# Side-chain swaps in a minibinder against a Chloroflexota four-helix bundle

The binder covers a mostly helical surface on its target, a four-helix bundle protein from Chloroflexota. Phenylalanine, valine and methionine side chains give this surface a nonpolar stretch, with lysines, arginines, a glutamate and several small residues around it.

Target sequence: MPKPPFDIRERTFLFGVRVVKFVRKLPKDVASIELARQVMRSGTSVGANVEESDGAESKKDKVHKLSVARKEAKETRHWLRTLKEAEIAVSPEIDELLAESLELVRILSKIIQNLNASD

The starting design is a helical minibinder of 76 residues: SELEFLLELLPGSPGTFEKKSVAAVLAVLLEEEEDEEEAIKKAEEMVEKIEEKHGDIANIPFEELQKILEEALEEQ

Folding the sequences together gives this model.
């Protein structure tokens, strides 16, 4: 996998782009479409919430938006695991997305922890 | 259309699309004719121009947004 950017805003946006690419390749039967909808929603929302945190008017609001982004990254990992376990997608790409979603959770948790410690 | 399919998968009720989610969809569709980095740049520029002209994407109804995006993609 290419080296991810240091900027969390850019990194989470690229994660969303890669989720969209992945979803395009999924089968279009009913089960696959419903899971695609879930992973598409949560995967693209990670970057959206990180972006909103950058415009937050208070530390409390910033932490809240980042917490939502982390929740969406965890949810994205859940749906990716579901797709893999259901054998709807079995490729290196889903493994890469699973690894990145976990890393994003770790990074966002650290950012939140640092914000909460800075009074 | 591919745009319609991907937009229908995005979060929220009609008229609540997230700007970055739309940009991600556009970037993927533009990448078919551009490399990834250029497609991302164009997608972000398109979203900014759309918001300048039409207001927040989150407030644009689905059918109107789809039409706006289709026209913007055809101009590429």

All structures and changes in binding here come from computational prediction, and none is measured at the bench. Each design is made from, and compared with, the best one so far, called the incumbent.

## 1. F5E+L6E+E32I

In binder helix 1, Phe5 rests against target Lys28, and Leu6 against target Val20, Arg24 and Met40. In helix 2, Glu32 forms a salt bridge with target Arg24. Following the three swaps, predicted binding is greatly reduced, and the starting design stays.

The complex cannot be modelled reliably. Placing a charge against nonpolar Val20 and Met40 of the target is a plausible cost, but the swaps are not tested separately.

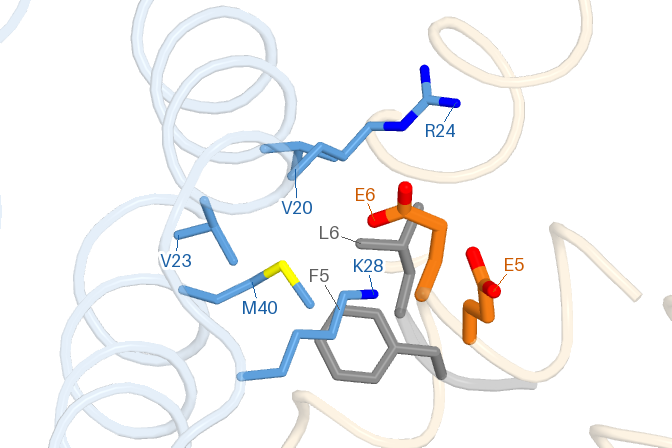
L6E and F5E beside target Val20, Arg24, Lys28 and Met40, with old side chains gray, new ones orange and target residues blue. Here and below, any dashes link polar atoms that lie close in one sampled model; only those that persist from model to model count as bonds in the text.

## 2. E44K

Glu44, in binder helix 3, only grazes target Phe13. The computed result for E44K is essentially unaltered binding, so the swap is dropped.

The lysine lies against target Phe13 and forms a salt bridge with target Glu10. Exposed ion pairs often gain little over contact with water, which may apply here.

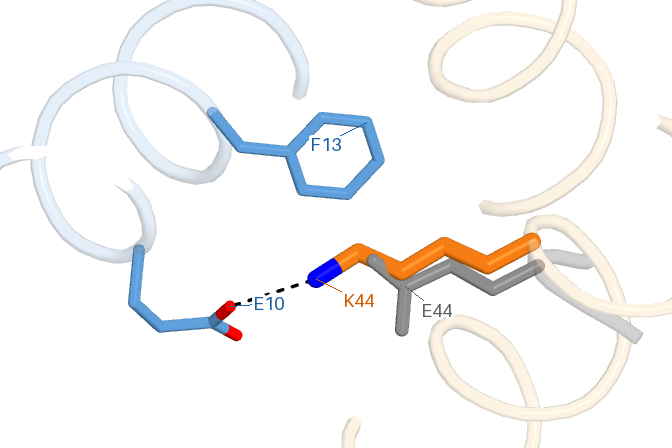
E44K with target Glu10 and Phe13.

## 3. E18T+L29D+E32R

Binder loop residue Glu18 hydrogen-bonds to target Ser45 and touches target Ala48. In helix 2, Leu29 brushes target Arg24 and Glu32 pairs with it. Introduce these swaps and what you get is a decline in predicted binding. None is kept.

The binder's placement becomes uncertain. An arginine at position 32 could repel target Arg24, though either of the other swaps may contribute.

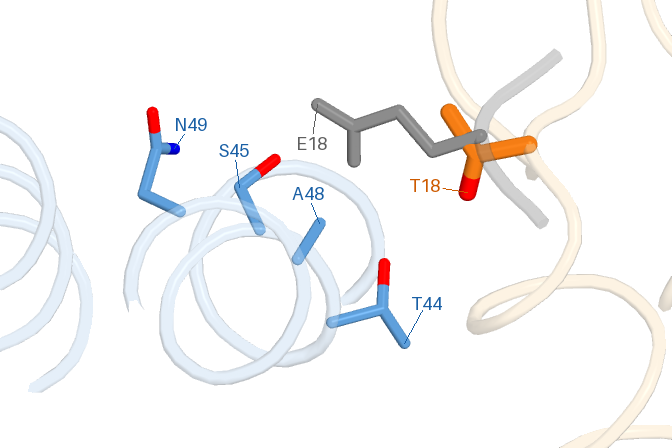
E18T near target Thr44, Ser45 and Ala48.

## 4. F5W

Binder Phe5 sits against Lys28, in a loop of the target. Following F5W, modelled binding is about the same, and the incumbent stands.

Tryptophan keeps that contact and also reaches target Val23 and Arg24. The wider contact brings no evident benefit, perhaps because the ring remains partly exposed.

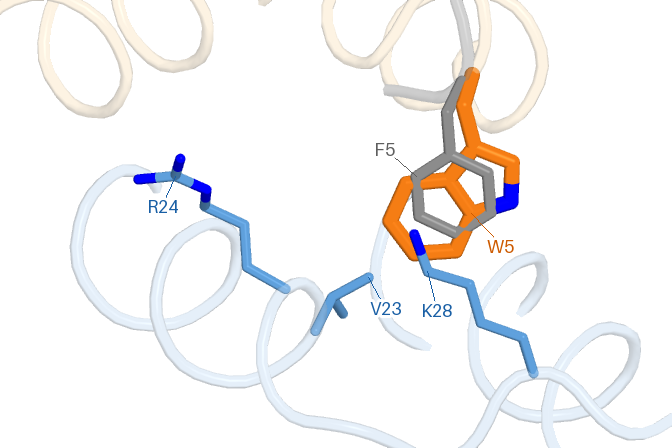
F5W with target Val23, Arg24 and Lys28.

## 5. E31Q

Glu31, in binder helix 2, forms a salt bridge with target Lys21. Computed for E31Q: practically unaltered binding. Glutamate stays.

The neutral glutamine only skims target Val17 and Lys21, while binder Ala27 gains contact with target Val17, and binder Glu36 with target Leu14. Either the bridge is worth little or these contacts offset its loss.

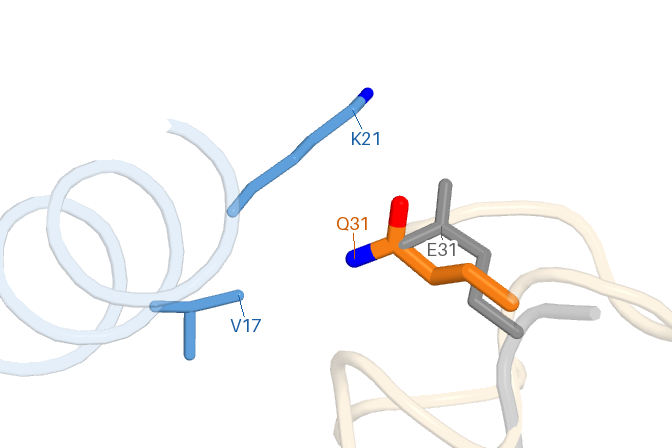
E31Q beside target Val17 and Lys21.

## 6. A23W+A24F+E31D

Along binder helix 2, Ala23 touches target Phe13, Ala24 touches target Phe13 and Val17, and Glu31 pairs with target Lys21. Introduce all three swaps and predicted binding declines, so they are discarded.

No dependable arrangement of the complex emerges. Two large rings may not fit where alanines let the helices approach closely, but the shortened acid could also matter.

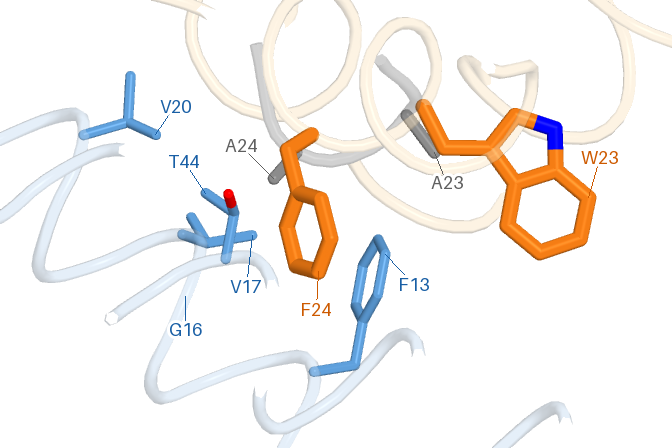
A24F and A23W near target Phe13, Gly16 and Val17.

## 7. A23V

Binder Ala23, which meets target Phe13, now changes alone. Following A23V, predicted binding is effectively unaltered, and alanine is retained.

Valine touches the same ring and finds no other partner. The position seems to tolerate a little more bulk without profiting from it.

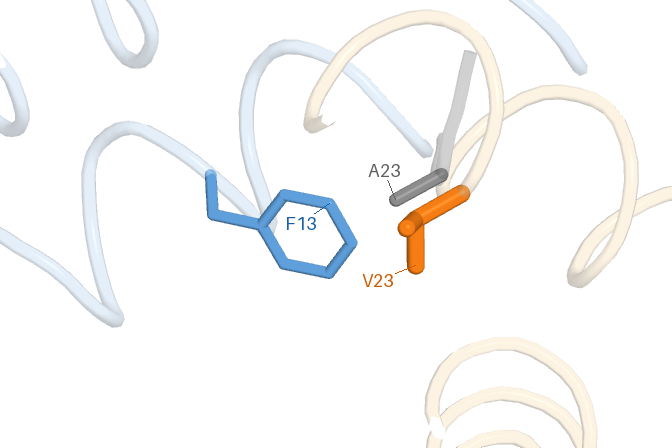
A23V with target Phe13.

## 8. E44R

Binder Glu44, in marginal contact with target Phe13, becomes arginine. The computation for E44R gives much the same binding, leaving the incumbent in place.

Like lysine, arginine pairs with target Glu10 and leans on target Phe13. Two similar results suggest that this added salt bridge has little net value.

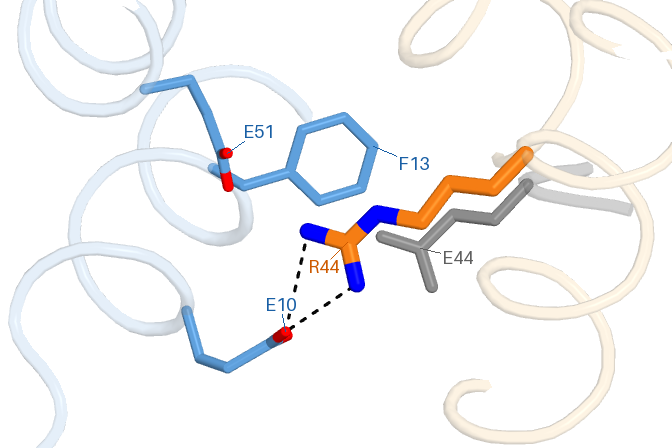
E44R with target Glu10, Phe13 and Glu51.

## 9. S21Y

Ser21, in binder helix 2, hydrogen-bonds to both the backbone and side chain of target Thr44. Introduce S21Y and the prediction is a decline in binding. Serine stays.

The model cannot place this binder with confidence. Serine sits close to the target's backbone, where a tyrosine ring probably lacks room.

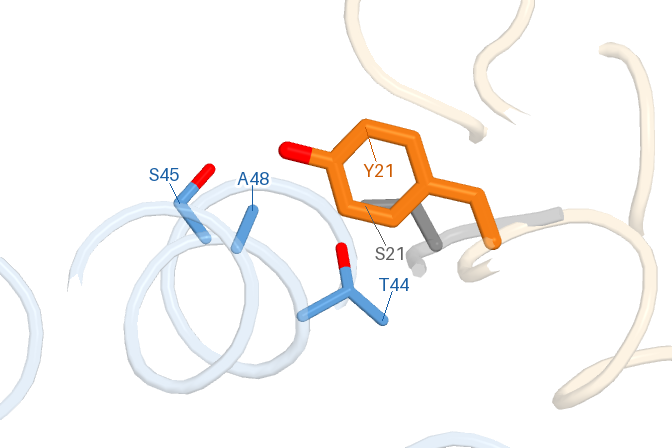
S21Y near target Thr44, Ser45 and Ala48.

## 10. L6F

Leu6, in binder helix 1, nestles among target Val20, Arg24 and Met40. Following L6F, predicted binding is enhanced, and this design becomes the incumbent.

Phenylalanine has the same partners. Its larger, flat ring probably fills the space between the valine, the methionine and the arginine's hydrocarbon stem more completely.

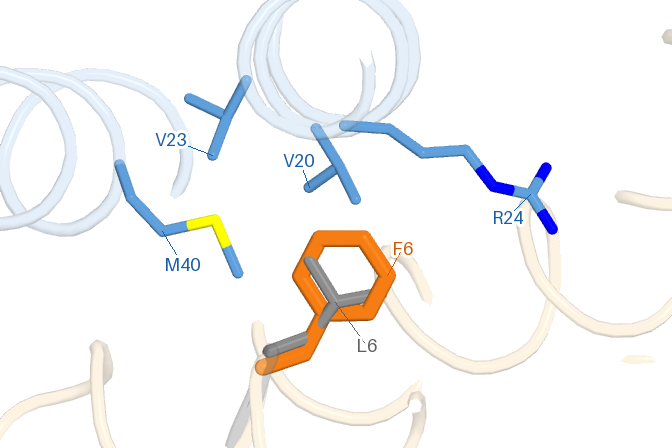
L6F among target Val20, Val23, Arg24 and Met40.

## 11. F5E+E36Y+E44I

Binder Phe5 touches target Lys28. In the incumbent's helix 3, Glu36 forms salt bridges with target Arg18 and Lys21, and Glu44 rests on target Phe13. Computed for this combination: weaker binding. It is set aside.

Binder Glu5 now pairs with target Lys28, Tyr36 meets target Val17, and Ile44 stays on target Phe13, which binder Ala24 no longer touches. The new contacts may not repay the loss of a ring at position 5 and the bridges at 36, but no single swap can be blamed.

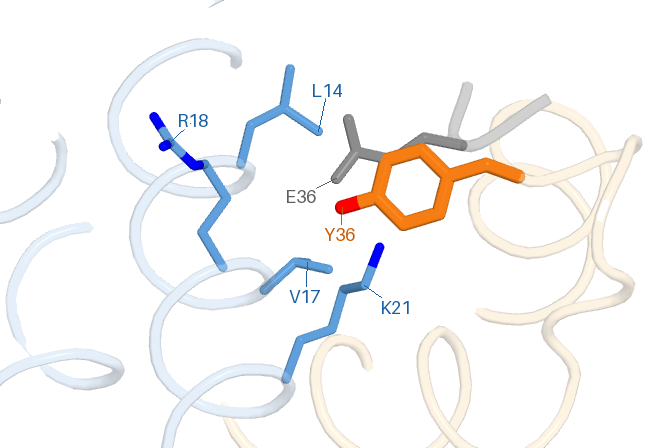
E36Y with target Leu14, Val17, Arg18 and Lys21.

## 12. K20A

Lys20, in binder helix 2, stretches across target Phe13, Ala48 and Glu51. Introduce K20A and you get no real shift in predicted binding, so lysine remains.

Alanine reaches only target Ala48. The long side chain apparently contributes less than its contacts suggest, perhaps because holding a flexible chain still has its own cost.

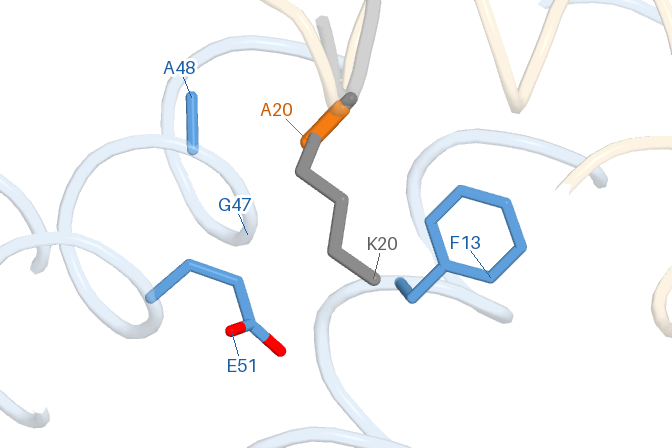
K20A beside target Phe13, Ala48 and Glu51.

## 13. V25I

Val25, in binder helix 2, scarcely reaches target Val20 and Met40. Following V25I, computed binding is about unchanged, and the incumbent keeps valine.

With its extra carbon, isoleucine settles against target Met40. That contact seems insufficient to make a difference in this design.

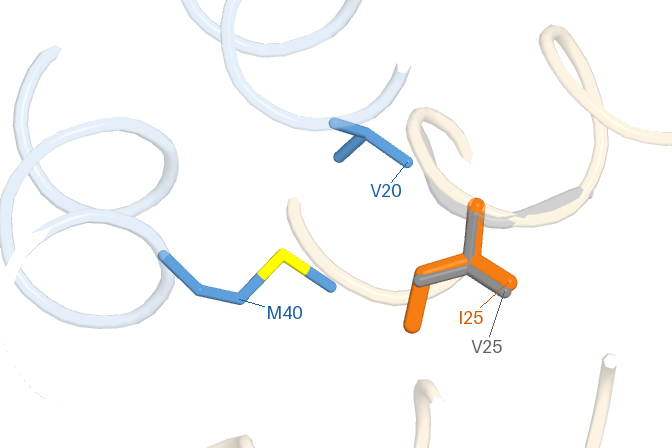
V25I with target Val20 and Met40.

## 14. F5Y+P11R+S13L

Binder Phe5 lies against target Lys28. In the loop after helix 1, Pro11 rests on target Arg41, and Ser13 has no consistent partner. The computed result for these swaps is much tighter binding, and all three pass into the new incumbent.

Binder Tyr5 still meets target Lys28, Arg11 only brushes target Arg37, and Leu13 makes no steady contact. These contacts do not explain so large a gain. Replacing proline might let the loop change shape, but the credit cannot be divided.

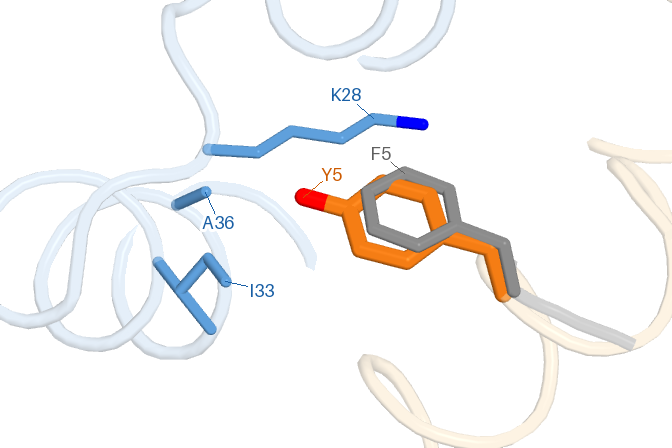
F5Y near target Lys28, Ile33 and Ala36.

## 15. F6V

Binder Phe6 contacts target Val20, Arg24 and Met40. Introduce F6V and what you get is a steep decline in predicted binding. Phenylalanine stays.

Valine keeps target Arg24 and Met40 but loses Val20. In binder helix 3, Glu36, Ile40 and Glu44 also lose contact with target Leu14, Val17 and Phe13, respectively. Together with L6F, this suggests that the site needs nonpolar bulk, and that underfilling it disturbs distant parts of the interface.

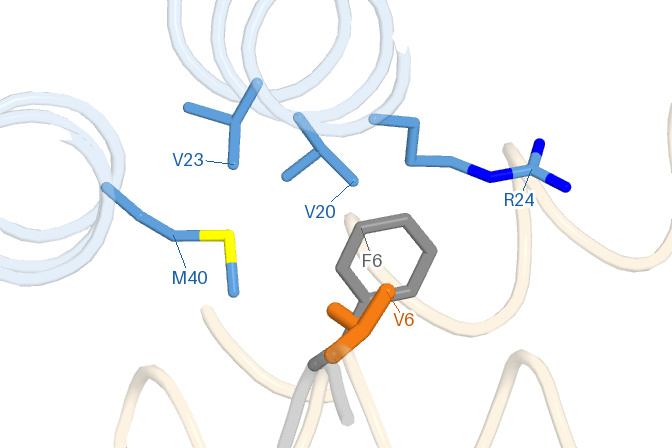
F6V among target Val20, Val23, Arg24 and Met40.

## 16. S21A

Binder Ser21 hydrogen-bonds to target Thr44. Computed for S21A: essentially unaltered binding. The swap is not carried forward.

Alanine gives up the hydrogen bond but still sits against target Thr44. Given the result with tyrosine, small size probably matters more here than the hydroxyl.

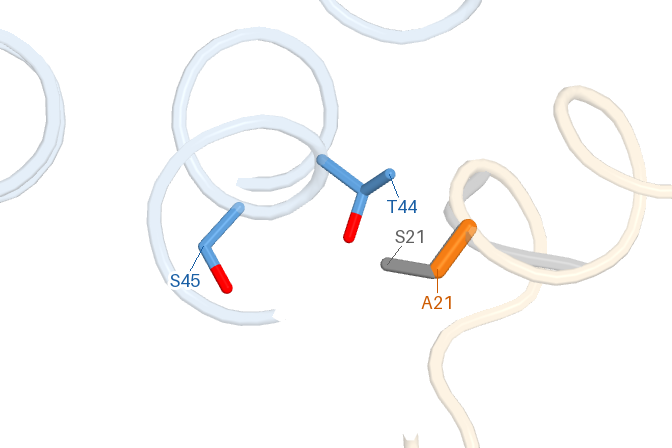
S21A with target Thr44 and Ser45.

## 17. E32D+I40N

Binder Glu32 pairs with target Arg24, while Ile40, in helix 3, lies on target Phe13 and Val17. Following E32D+I40N, modelled binding is enhanced, making this the incumbent.

Binder Asp32 preserves the salt bridge, Asn40 touches only target Phe13, and Glu36 loses contact with target Leu14. A shorter acid might form the bridge at less cost in flexibility, but the contacts offer no clear explanation, and neither swap is tested alone.

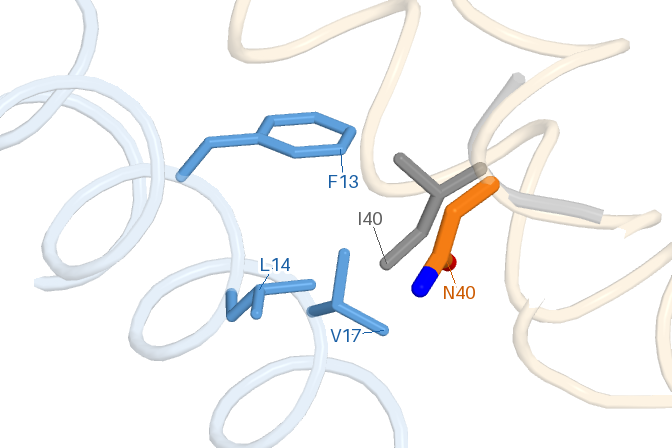
I40N near target Phe13, Leu14 and Val17.

## 18. V25I

Binder Val25 still makes only glancing contact with target Val20 and Met40. Introduce V25I into this incumbent and you get an improvement in predicted binding. The swap is kept.

Isoleucine again meets target Met40. This time binder Leu9 gains a backbone hydrogen bond to target Arg37, Leu13 settles against the same arginine, and Leu10 reaches target Arg41. Binder Glu18 loses its hydrogen bond to target Ser45. Since the same swap makes no clear difference in design 13, its value probably depends on the changes adopted in between.

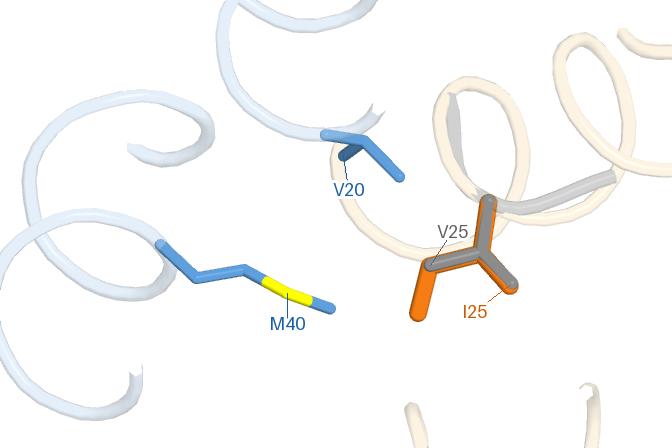
V25I beside target Val20 and Met40.

## The final design

Design 18 is the best overall, carrying F5Y+L6F+P11R+S13L+V25I+E32D+I40N. Its predicted binding is far better than that of the starting design, and its interface is modelled with confidence.

Final sequence: SELEYFLELLRGLPGTFEKKSVAAILAVLLEDEEDEEEANKKAEEMVEKIEEKHGDIANIPFEELQKILEEALEEQ

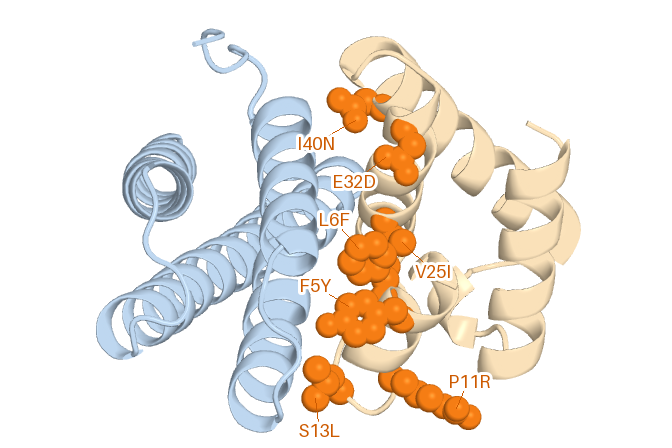
The whole final complex, with the target pale blue, the binder pale orange and side chains that differ from the start as orange spheres.

## What this target wants from a binder

The predictions favor filling the patch around target Val20, Arg24 and Met40. Binder position 6 is the clearest case, with phenylalanine preferred to leucine and strongly preferred to valine. Binder Leu10 and Val28 also cover this patch, though neither is varied, and isoleucine at 25 helps in the later sequence.

Along binder helix 2, the predictions favor small residues close to the target: serine or alanine at 21, and alanine or valine at 23. The best design also keeps Ala24 against target Val17.

Around these contacts, the favored designs have an aromatic residue at 5 against target Lys28, an acid at 32 for target Arg24, and an acid at 36 for target Lys21. Binder Tyr5, Arg11 and Leu13 are supported only as a group, as are Asp32 and Asn40. The single swaps tried at binder positions 20, 31 and 44 change little, so a contact gained or lost is a poor guide by itself.

The predictions argue against a small side chain at binder position 6 and a bulky one at 21. With less certainty, because the swaps come in combinations, they also discourage acids at 5 and 6, large rings at 23 and 24, and removal of the acid at 32 or 36.